The surface this nanobody covers is a patchwork of strands and loops, with acidic side chains, exposed aromatic rings and a few cysteines. It belongs to a GFA family protein from an unclassified Caballeronia bacterium. All structures and binding effects described here are computed, and none has been measured in a lab.

Target sequence: MSRQFIHEGHCACGAVRVRVFAEPNEVNLCHCMTCRRIHGAPFGVYAIFARDAVEVSGDTIGWESSATGRRHHCPTCGSPVYLAFDGVPEIEVPTGIFDEIGLYPPEYEIWRDTAEPWHDAQGRPRYVRSRPQ

Starting nanobody: EVQLVESGGGLVQPGGSLRLSCVGSGRGFNDYSVGWYRQAPGQEPEFLARISPIGRTLYADSVKGRFTISRDLAKSTVYLQMDYLKPEDTAVYYCNALGGGGGELAWGQGTQVTVSS

Modelled complex:
Amino acid sequence: MSRQFIHEGHCACGAVRVRVFAEPNEVNLCHCMTCRRIHGAPFGVYAIFARDAVEVSGDTIGWESSATGRRHHCPTCGSPVYLAFDGVPEIEVPTGIFDEIGLYPPEYEIWRDTAEPWHDAQGRPRYVRSRPQ
Amino acid sequence: EVQLVESGGGLVQPGGSLRLSCVGSGRGFNDYSVGWYRQAPGQEPEFLARISPIGRTLYADSVKGRFTISRDLAKSTVYLQMDYLKPEDTAVYYCNALGGGGGELAWGQGTQVTVSS
């Protein structure tokens, strides 16, 4: 805890705080239905950090969205705060929790097949998920 | 659902090389980050490497410099090139598909790698 953090954010009510000590490895924009439902929004934007570069303070509740993945939320206000996978040395933080605006523009998009038709990718590379229906 | 099949395992002498393949079925495979893991009997699974949809890689320190992950988006395939293999690399190797914010995961059934003289 002697390190200086470079950016911070928190859940809507302030009970859970996130501090980051390095720049993210990647930032993506995800249109998948899970991201839409978790955020109540047309997409999610995630900054992906080395796990040891992120400090989370306060209690969270986890929802297992997959066998190895847990999405953590503030138990008070419900804000999604991070997504982590067992055994993976990375953690994903929704960029909307950070205090400063403009930190982490997304670098690419995933799951474009469920994007809103009005969405403008602004030239970002995109990877379409073709779901066998 | 995306399904994954690993192949390329086998018996190899110390110092040898193997190339594992992880073939995804389903059109959404290219939206996933794909990782390689291994599990020896009686041990927890160990993360080895992952490759994102844009080709950025991350390696565990234990294999950095010896293992190389790559992907061929046209073939829906992710590879793990394993060089300078040691007896301690003996394990069942699994790939999985990790959707960043997408949340869906798939695991393959695994392929056995045995490094023995």
């Amino acid at each position: 805890m002697s390190r200086q953090f470079i950016h911070e954010g928190h859940c809507a009510c302030g009970a859970v705080r996130v501090r980051v000590f390095a720049e993210p490895n990647e930032v993506n924009l995800c249109h998948c239905m899970t991201c839409r439902r978790i955020h109540g929004a047309p997409f999610g934007v995630y900054a992906i950090f080395a796990r040891d570069a992120v400090e989370v303070s306060g209690d969270t509740i986890g929802w297992e969205s997959s066998a190895t993945g847990r999405r953590h939320h503030c138990p008070t206000c419900g804000s999604p705060v991070y997504l982590a996978f067992d055994g993976v040395p990375e953690i994903e933080v929704p960029t909307g929790i950070f205090d400063e605006i403009g930190l982490y523009p997304p670098e690419y998009e995933i799951w474009r097949d469920t994007a809103e038709p009005w969405h403008d990718a602004q030239g970002r590379p995109r990877y379409v998920r073709s779901r066998p229906q | 659902e995306v399904q994954l099949v690993e192949s390329g395992g086998g018996l190899v002498q110390p110092g040898g090389s193997l190339r594992l393949s992880c073939v995804g079925s389903g059109r959404g495979f290219n939206d996933y980050s794909v990782g390689w893991y291994r599990q020896a009997p009686g041990q927890e699974p160990e993360f080895l490497a992952r490759i994102s949809p844009i080709g950025r890689t991350l390696y565990a320190d234990s294999v950095k410099g010896r293992f190389t992950i790559s992907r061929d988006l046209a073939k829906s395939t992710v590879y793990l090139q394993m060089d300078y293999l040691k007896p301690e690399d003996t394990a069942v190797y699994y790939c999985n598909a990790l959707g960043g914010g997408g949340g869906e995961l798939a695991w393959g059934q695994g392929t056995q790698v045995t490094v023995s003289s």

Residues are numbered sequentially along each chain, without an antibody numbering scheme. All three of the nanobody's binding loops touch the target in the starting model. In CDR1, Asp31 and Tyr32 lie against target Trp111. In CDR2, Arg50 and Arg56 pair with target glutamates, while Pro53 and Ile54 rest on target Tyr108 and Tyr127. In CDR3, Leu98 meets target Phe85 and Val88. Each variant is built from and compared with the best design so far, called the parent sequence.

With Ile54 to Trp and Gly100 to Met, predicted binding comes out far weaker than for the parent sequence. Binder Ile54 normally fits against target Tyr108 and Tyr127, while Gly100 in CDR3 skims target Leu83, Phe85, Glu92 and Ile110. Both changes add bulk where there may be little room, but the variant has no reliable bound model to show which is responsible.

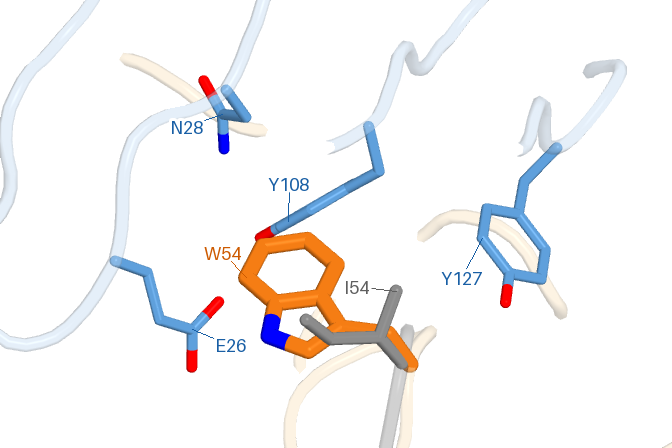
Ile54 to Trp, laid onto the earlier pose, with the old side chain gray, the new one orange, and target Glu26, Asn28, Tyr108 and Tyr127 blue. Here and below, any dashes link polar atoms that lie close in one sampled model; the discussion ignores those that don't recur across predictions.

Swapped into the parent sequence, Gly55 to Leu and Arg56 to Lys boost predicted binding. In CDR2, Lys56 does what arginine did: it hydrogen-bonds to the backbone of target Asn25, leans on Glu26 and forms a salt bridge with Glu107. Binder Leu55 brushes target Arg131, where glycine had no steady partner, and a shift in pose brings framework Phe47 onto target Val88. The gain cannot be assigned to either change alone, and both are carried forward.

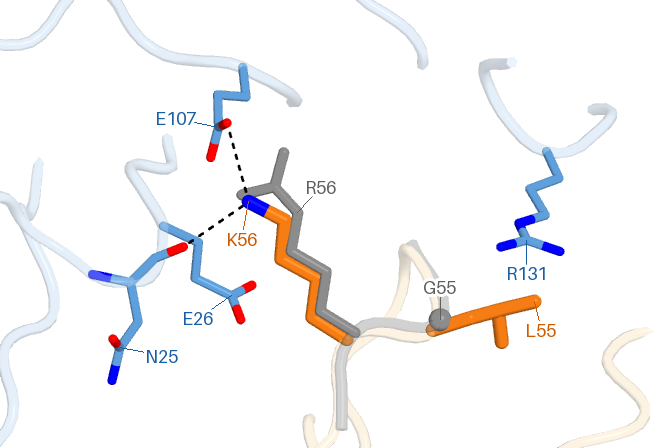
Arg56 to Lys and Gly55 to Leu, with target Asn25, Glu26, Glu107 and Arg131.

In the modelled complex, the variant with Asp31 to Leu and Lys56 to Glu binds far less favorably than the parent sequence. Binder Asp31 had a hydrogen bond to the backbone of target Trp111 and a salt bridge with target Arg126, neither of which a leucine side chain can make. Glutamate at position 56 would face target Glu26 and Glu107, its own kind of charge. Either could explain why no convincing pose emerges.

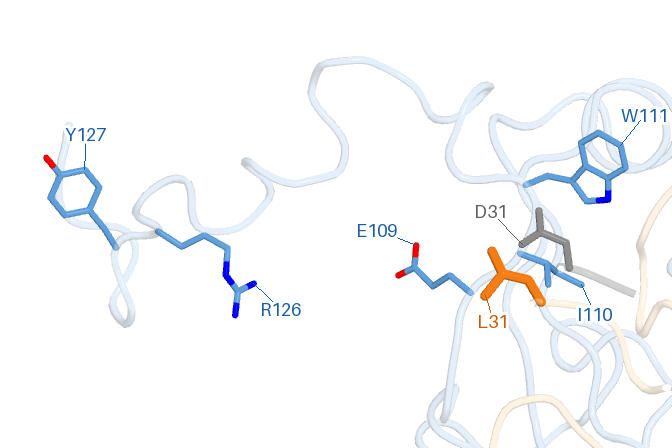
Asp31 to Leu, with target Glu109, Ile110, Trp111, Arg126 and Tyr127.

Arg50 to His in CDR2, together with Gly102 to Met in CDR3, is predicted to weaken binding sharply. Binder Arg50 bridges target Glu26 and Glu90, a job for which the shorter, mostly neutral histidine seems poorly suited. Methionine may also crowd the spot where glycine grazes target Cys32, Thr34 and Trp111. Without a dependable pose, both explanations remain inferences.

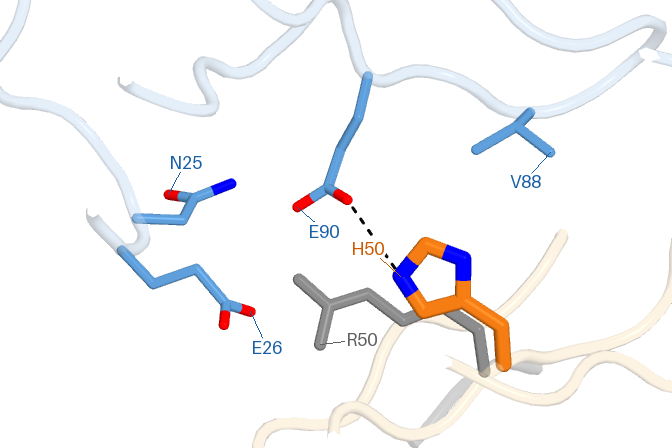
Arg50 to His, with target Asn25, Glu26, Val88 and Glu90.

With Pro53 to Val alone, computed binding comes out weaker than for the parent sequence. Both residues sit against target Tyr108 and Tyr127, so the contacts do not explain the loss. Proline's ring may hold CDR2 in a useful shape, or simply fit the tyrosines better.

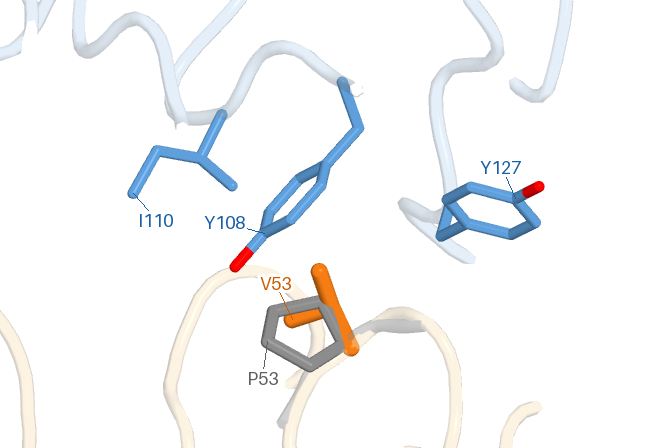
Pro53 to Val, with target Tyr108, Ile110 and Tyr127.

Introduced into the parent sequence, Gly28 to Asn improves predicted binding. This CDR1 glycine only grazed target Trp111, whereas asparagine lies against it and hydrogen-bonds to target Asp113. A small amide seems well matched to a site with both a ring and an acid.

The pose also shifts. Binder Pro53 gains a backbone hydrogen bond with target Val128, which framework Leu73 now touches too. These gains apparently outweigh lost contacts with target Val88 and Thr68, and the approach of binder Asp31 to the like-charged target Asp113. Asn28 joins the parent sequence.

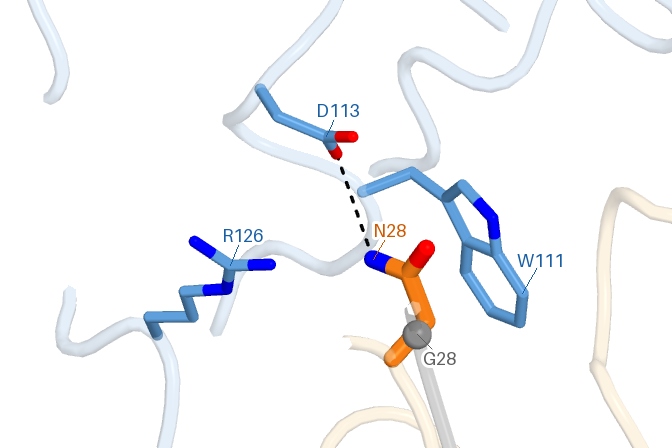
Gly28 to Asn, with target Trp111, Asp113 and Arg126.

In simulations, the variant with Pro53 to Asn and Gly100 to Leu binds much less favorably than the parent sequence, and its placement is uncertain. A polar side chain replaces the proline that rested on target Tyr108 and Tyr127. Leucine must also find room where glycine lightly touched target Arg71, Leu83, Glu92 and Ile110. Crowding at position 100 is again plausible, but again a second change clouds the picture.

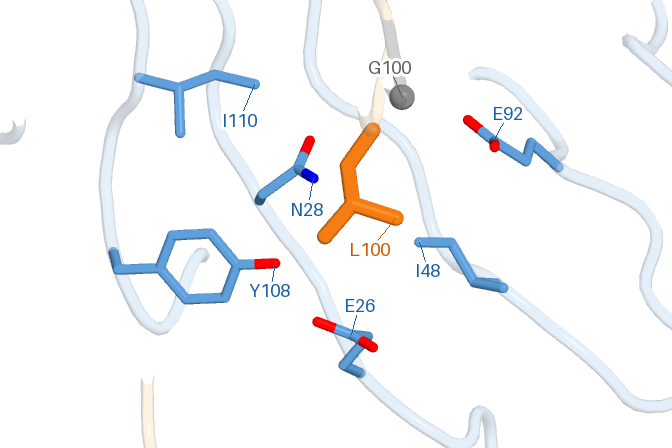
Gly100 to Leu, with target Glu26, Asn28, Ile48, Glu92, Tyr108 and Ile110.

The CDR2 change Pro53 to Gly, paired with Leu105 to Gly in CDR3, weakens modelled binding. Binder Gly53 keeps the backbone bond to target Val128 but gives up both tyrosines, and position 105 loses its hold on target Thr68 and Phe85. The nanobody shifts, gaining framework contacts with target Asp86, Gly87 and Val88 while losing a hydrogen bond to target Arg71. Stripping away two nonpolar side chains probably costs more than the new contacts return.

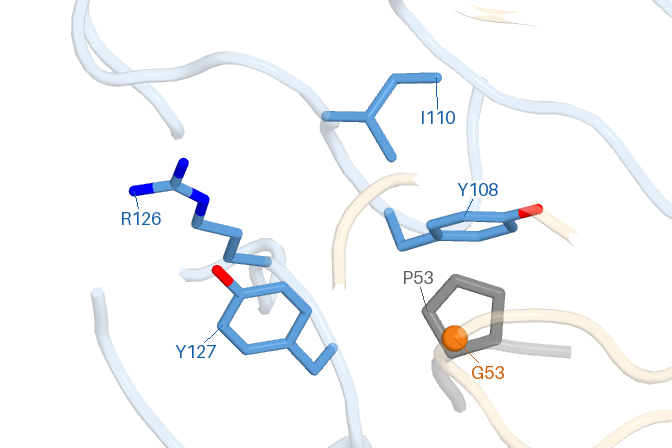
Pro53 to Gly, with target Tyr108, Ile110, Arg126 and Tyr127.

With Asn28 to Ala and Asn96 to Val, predicted binding falls far below that of the parent sequence. Alanine loses the contacts with target Trp111 and Asp113, and as the pose moves, binder Asp31 lets go of target Ile110 and the Trp111 backbone. This fits an anchoring role for the binder's Asn28. Position 96 in CDR3 has no steady target contact before or after, though it could affect the loop's shape.

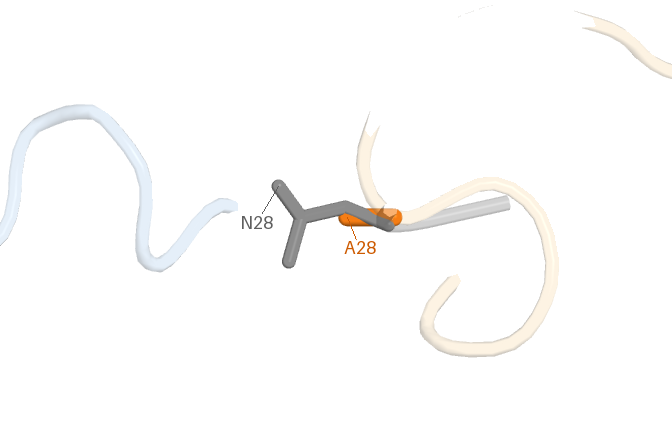
Asn28 to Ala, with the old binder laid onto the new pose and no target residue near enough to draw.

Placed in the parent sequence, Asn30 to Gly makes little difference to predicted binding, and the change is not adopted. The CDR1 asparagine rested on target Tyr127, which glycine hardly reaches, and framework Leu73 slips off target Val128. Neither contact appears to matter much.

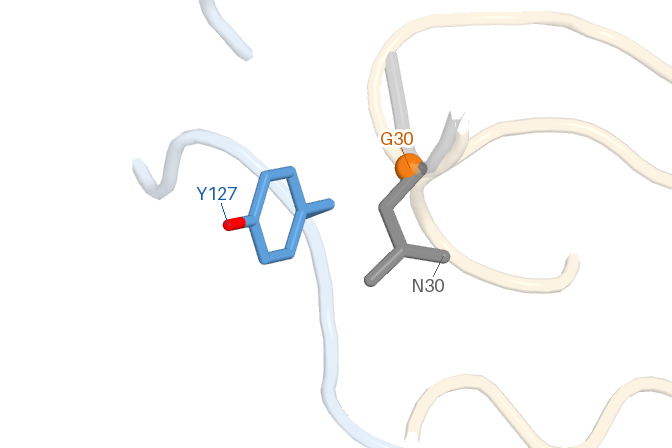
Asn30 to Gly, with target Tyr127.

Modelled with the target, the variant carrying Leu55 to Pro and Gly101 to Ser binds far less favorably than the parent sequence. Binder Leu55 has by now settled onto target Val128, and proline loses that contact. Ser101 in CDR3 keeps the backbone hydrogen bond to target Arg71 and adds contacts with target Cys30 and Tyr46, yet CDR1 loses some of its packing on target Ile110, Trp111 and Tyr127. Proline may distort CDR2, or serine may wedge the surfaces apart.

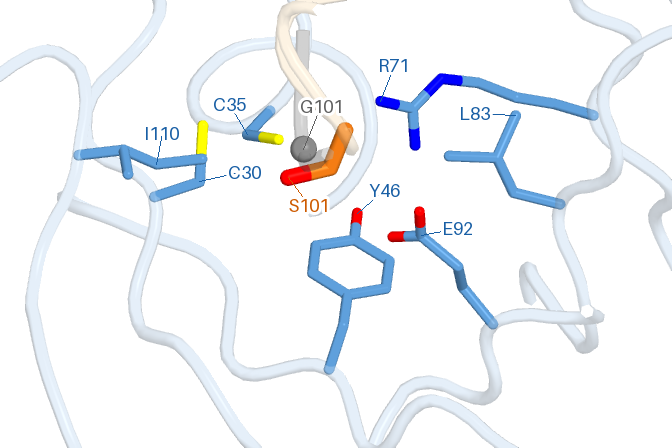
Gly101 to Ser, with target Cys30, Cys35, Tyr46, Arg71, Leu83, Glu92 and Ile110.

The CDR1 change Asn30 to Met leaves expected binding about as it is. Methionine lies on target Tyr127 as asparagine did, while binder Leu98 gains target Val88 and binder Leu73 loses target Val128. Position 30 seems to tolerate quite different side chains, and the parent sequence stays.

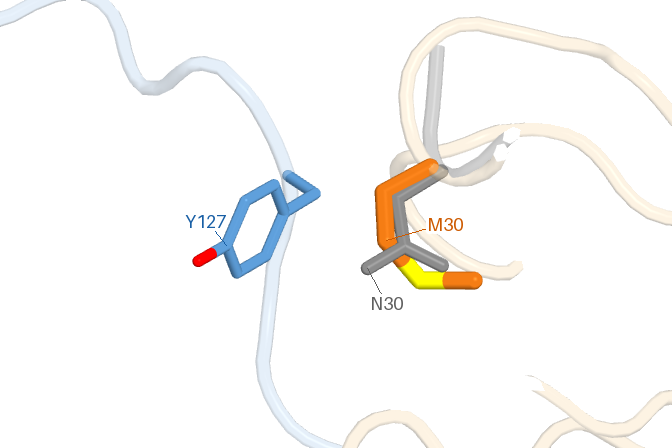
Asn30 to Met, with target Tyr127.

With Tyr32 to Phe and Leu98 to Lys, computed binding comes out far weaker than for the parent sequence. Binder Phe32 still meets target Trp111, and binder Lys98 still meets target Phe85, so the local contacts say little. Farther away, the backbone bond to target Val128 disappears and framework Leu73 leaves target Tyr127. A charge against nonpolar Phe85 could be costly, but the missing tyrosine hydroxyl cannot be ruled out.

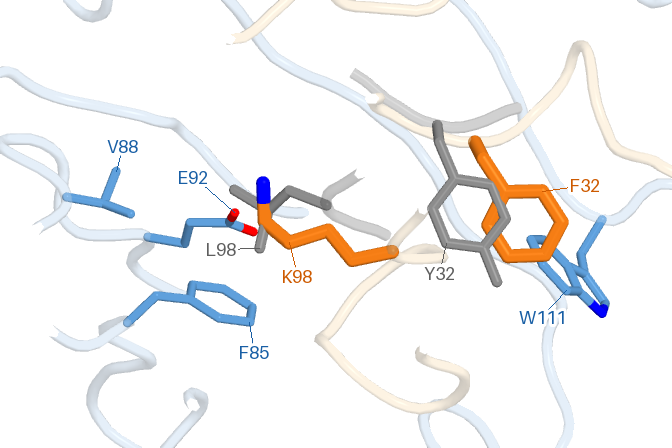
Leu98 to Lys and Tyr32 to Phe, with target Phe85, Val88, Glu92 and Trp111.

Swapped into the parent sequence, Asn30 to Ser and Gly101 to Val impair predicted binding. Valine reaches target Cys32 and Trp111 but forfeits the backbone bond to target Arg71. Serine only brushes target Tyr127, and binder Pro53 loses both that ring and its bond to target Val128. Given the tolerance of position 30, the branched valine is the likelier cause.

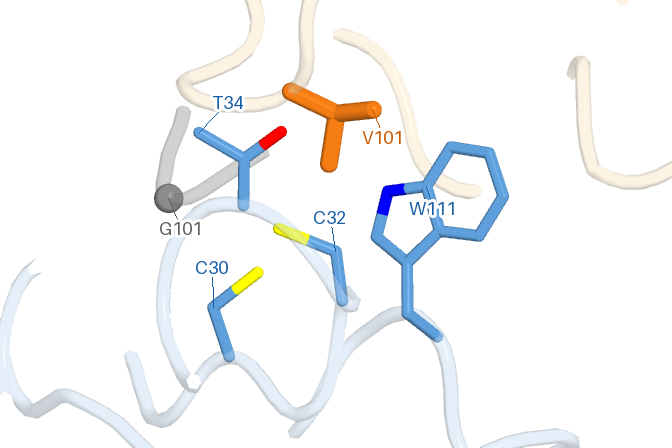
Gly101 to Val, with the old binder laid onto the new pose beside target Cys30, Cys32, Thr34 and Trp111.

In simulations, the variant with Ser52 to Phe and Gly102 to Pro binds much less favorably than the parent sequence and finds no trustworthy pose. Ser52 in CDR2 hydrogen-bonds to target Glu26, which a bulky phenyl ring cannot do. Proline would restrict the CDR3 backbone where it passes target Cys32, Thr34 and Arg71. Either change might be enough.

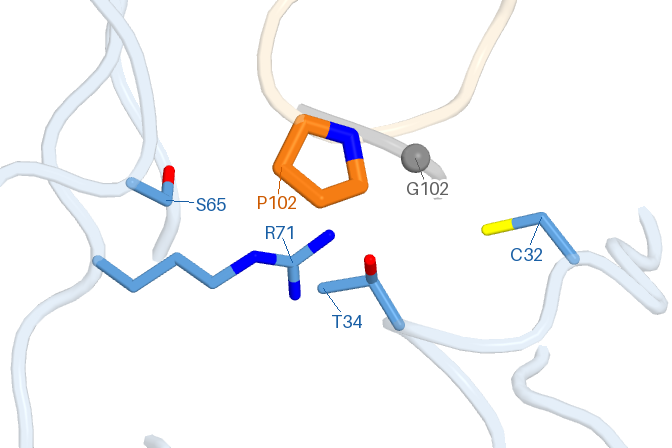
Gly102 to Pro, with target Cys32, Thr34, Ser65 and Arg71.

Asn30 to Gly in CDR1, combined with Gly102 to Ala in CDR3, strengthens predicted binding. As before, glycine at position 30 loosens contact with target Tyr127, and framework Leu73 leaves target Val128. Because that change was about neutral alone in the same parent sequence, the gain points to alanine. It nestles against target Cys32 and Trp111, where its methyl group probably fills a small gap. Both changes are carried forward.

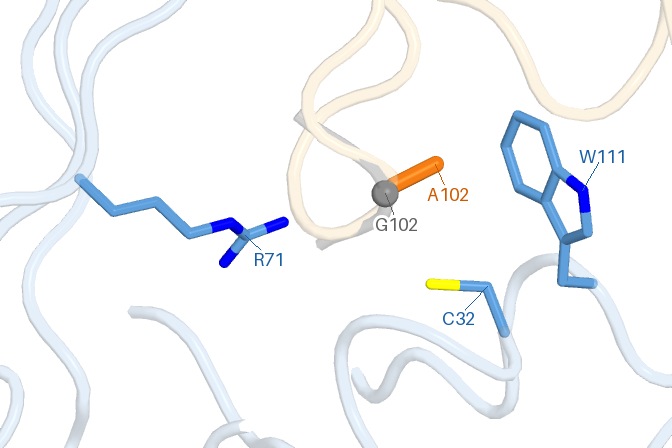
Gly102 to Ala, with target Cys32, Arg71 and Trp111.

With Gly101 to Pro and Glu104 to Leu, both in CDR3, modelled binding comes out weaker than for the parent sequence. Proline loses the backbone bond to target Arg71 and takes over target Cys32 and Trp111 from binder Ala102. Leucine settles on target Ser66, and the shifted framework picks up target Asp86, Gly87 and Val88. These additions apparently do not make up for the rearranged loop.

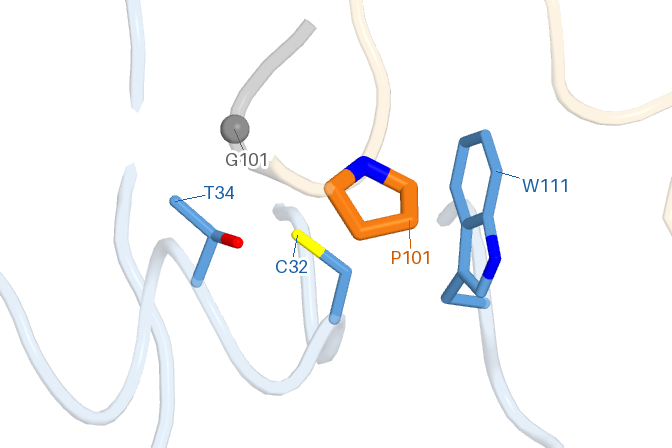
Gly101 to Pro, with the old binder laid onto the new pose beside target Cys32, Thr34 and Trp111.

Made in the parent sequence, Leu105 to Ser reduces predicted binding. The CDR3 leucine lay against target Thr68 and Phe85, while the small, polar serine finds no lasting partner. Nearby, binder Gly103 loses its backbone bond to target Ser66. New contacts with target Pro89 and Val128 do not compensate, suggesting that leucine helps pin down this stretch of the loop.

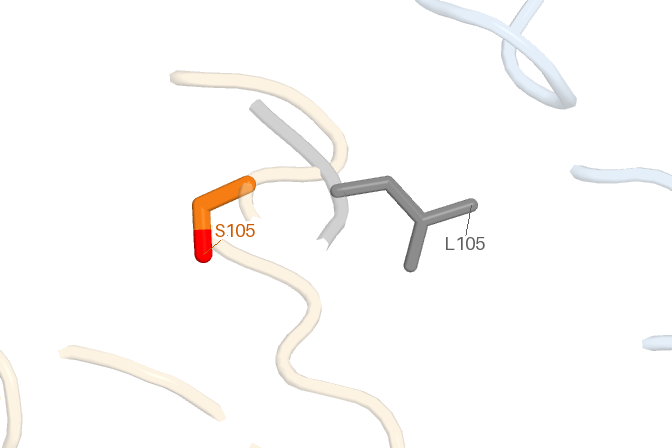
Leu105 to Ser, with the old binder laid onto the new pose and no target residue near enough to draw.

The best design overall carries Gly28 to Asn, Asn30 to Gly, Gly55 to Leu, Arg56 to Lys and Gly102 to Ala. It is predicted to bind far better than the starting nanobody, and its interface is modelled with confidence.

Final sequence: EVQLVESGGGLVQPGGSLRLSCVGSGRNFGDYSVGWYRQAPGQEPEFLARISPILKTLYADSVKGRFTISRDLAKSTVYLQMDYLKPEDTAVYYCNALGGGAGELAWGQGTQVTVSS

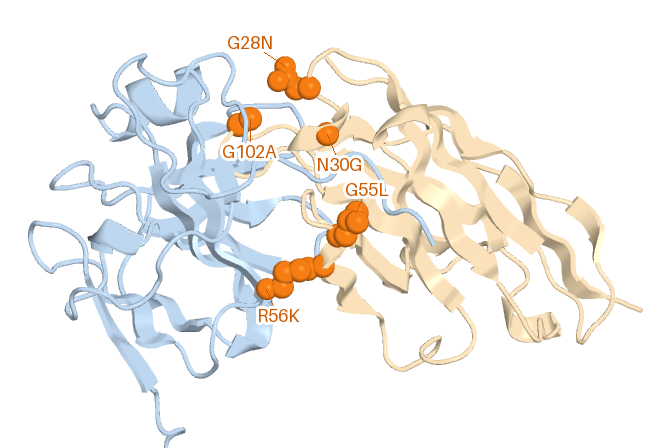
The final complex, with the target pale blue, the binder pale orange and the side chains that differ from the start as orange spheres.

The predictions favor a binder that answers the target's Glu26, Glu90 and Glu107 with positive charges and a hydroxyl, supplied by Arg50, Lys56 and Ser52 in CDR2. Around target Trp111, they favor a CDR1 that combines packing with hydrogen bonds, through Asn28, Asp31 and Tyr32. Target Tyr108, Tyr127 and Val128 suit the binder's nonpolar Pro53, Ile54 and Leu55, while target Phe85 suits leucines at 98 and 105. The middle of CDR3 does best when small, with glycines at 100 and 101 and alanine at 102. The evidence is cleanest for binder Asn28, Pro53, Ala102 and Leu105, whose effects can be isolated, and for the freedom to vary position 30.

The same predictions argue against replacing the proline at 53 or shrinking the leucine at 105. More tentatively, since these changes came in pairs, they disfavor removing CDR2's positive charges or the acid at 31, adding bulk at 52, 54, 100 or 101, going beyond alanine at 102, placing a positive charge at 98, and introducing proline at 55, 101 or 102.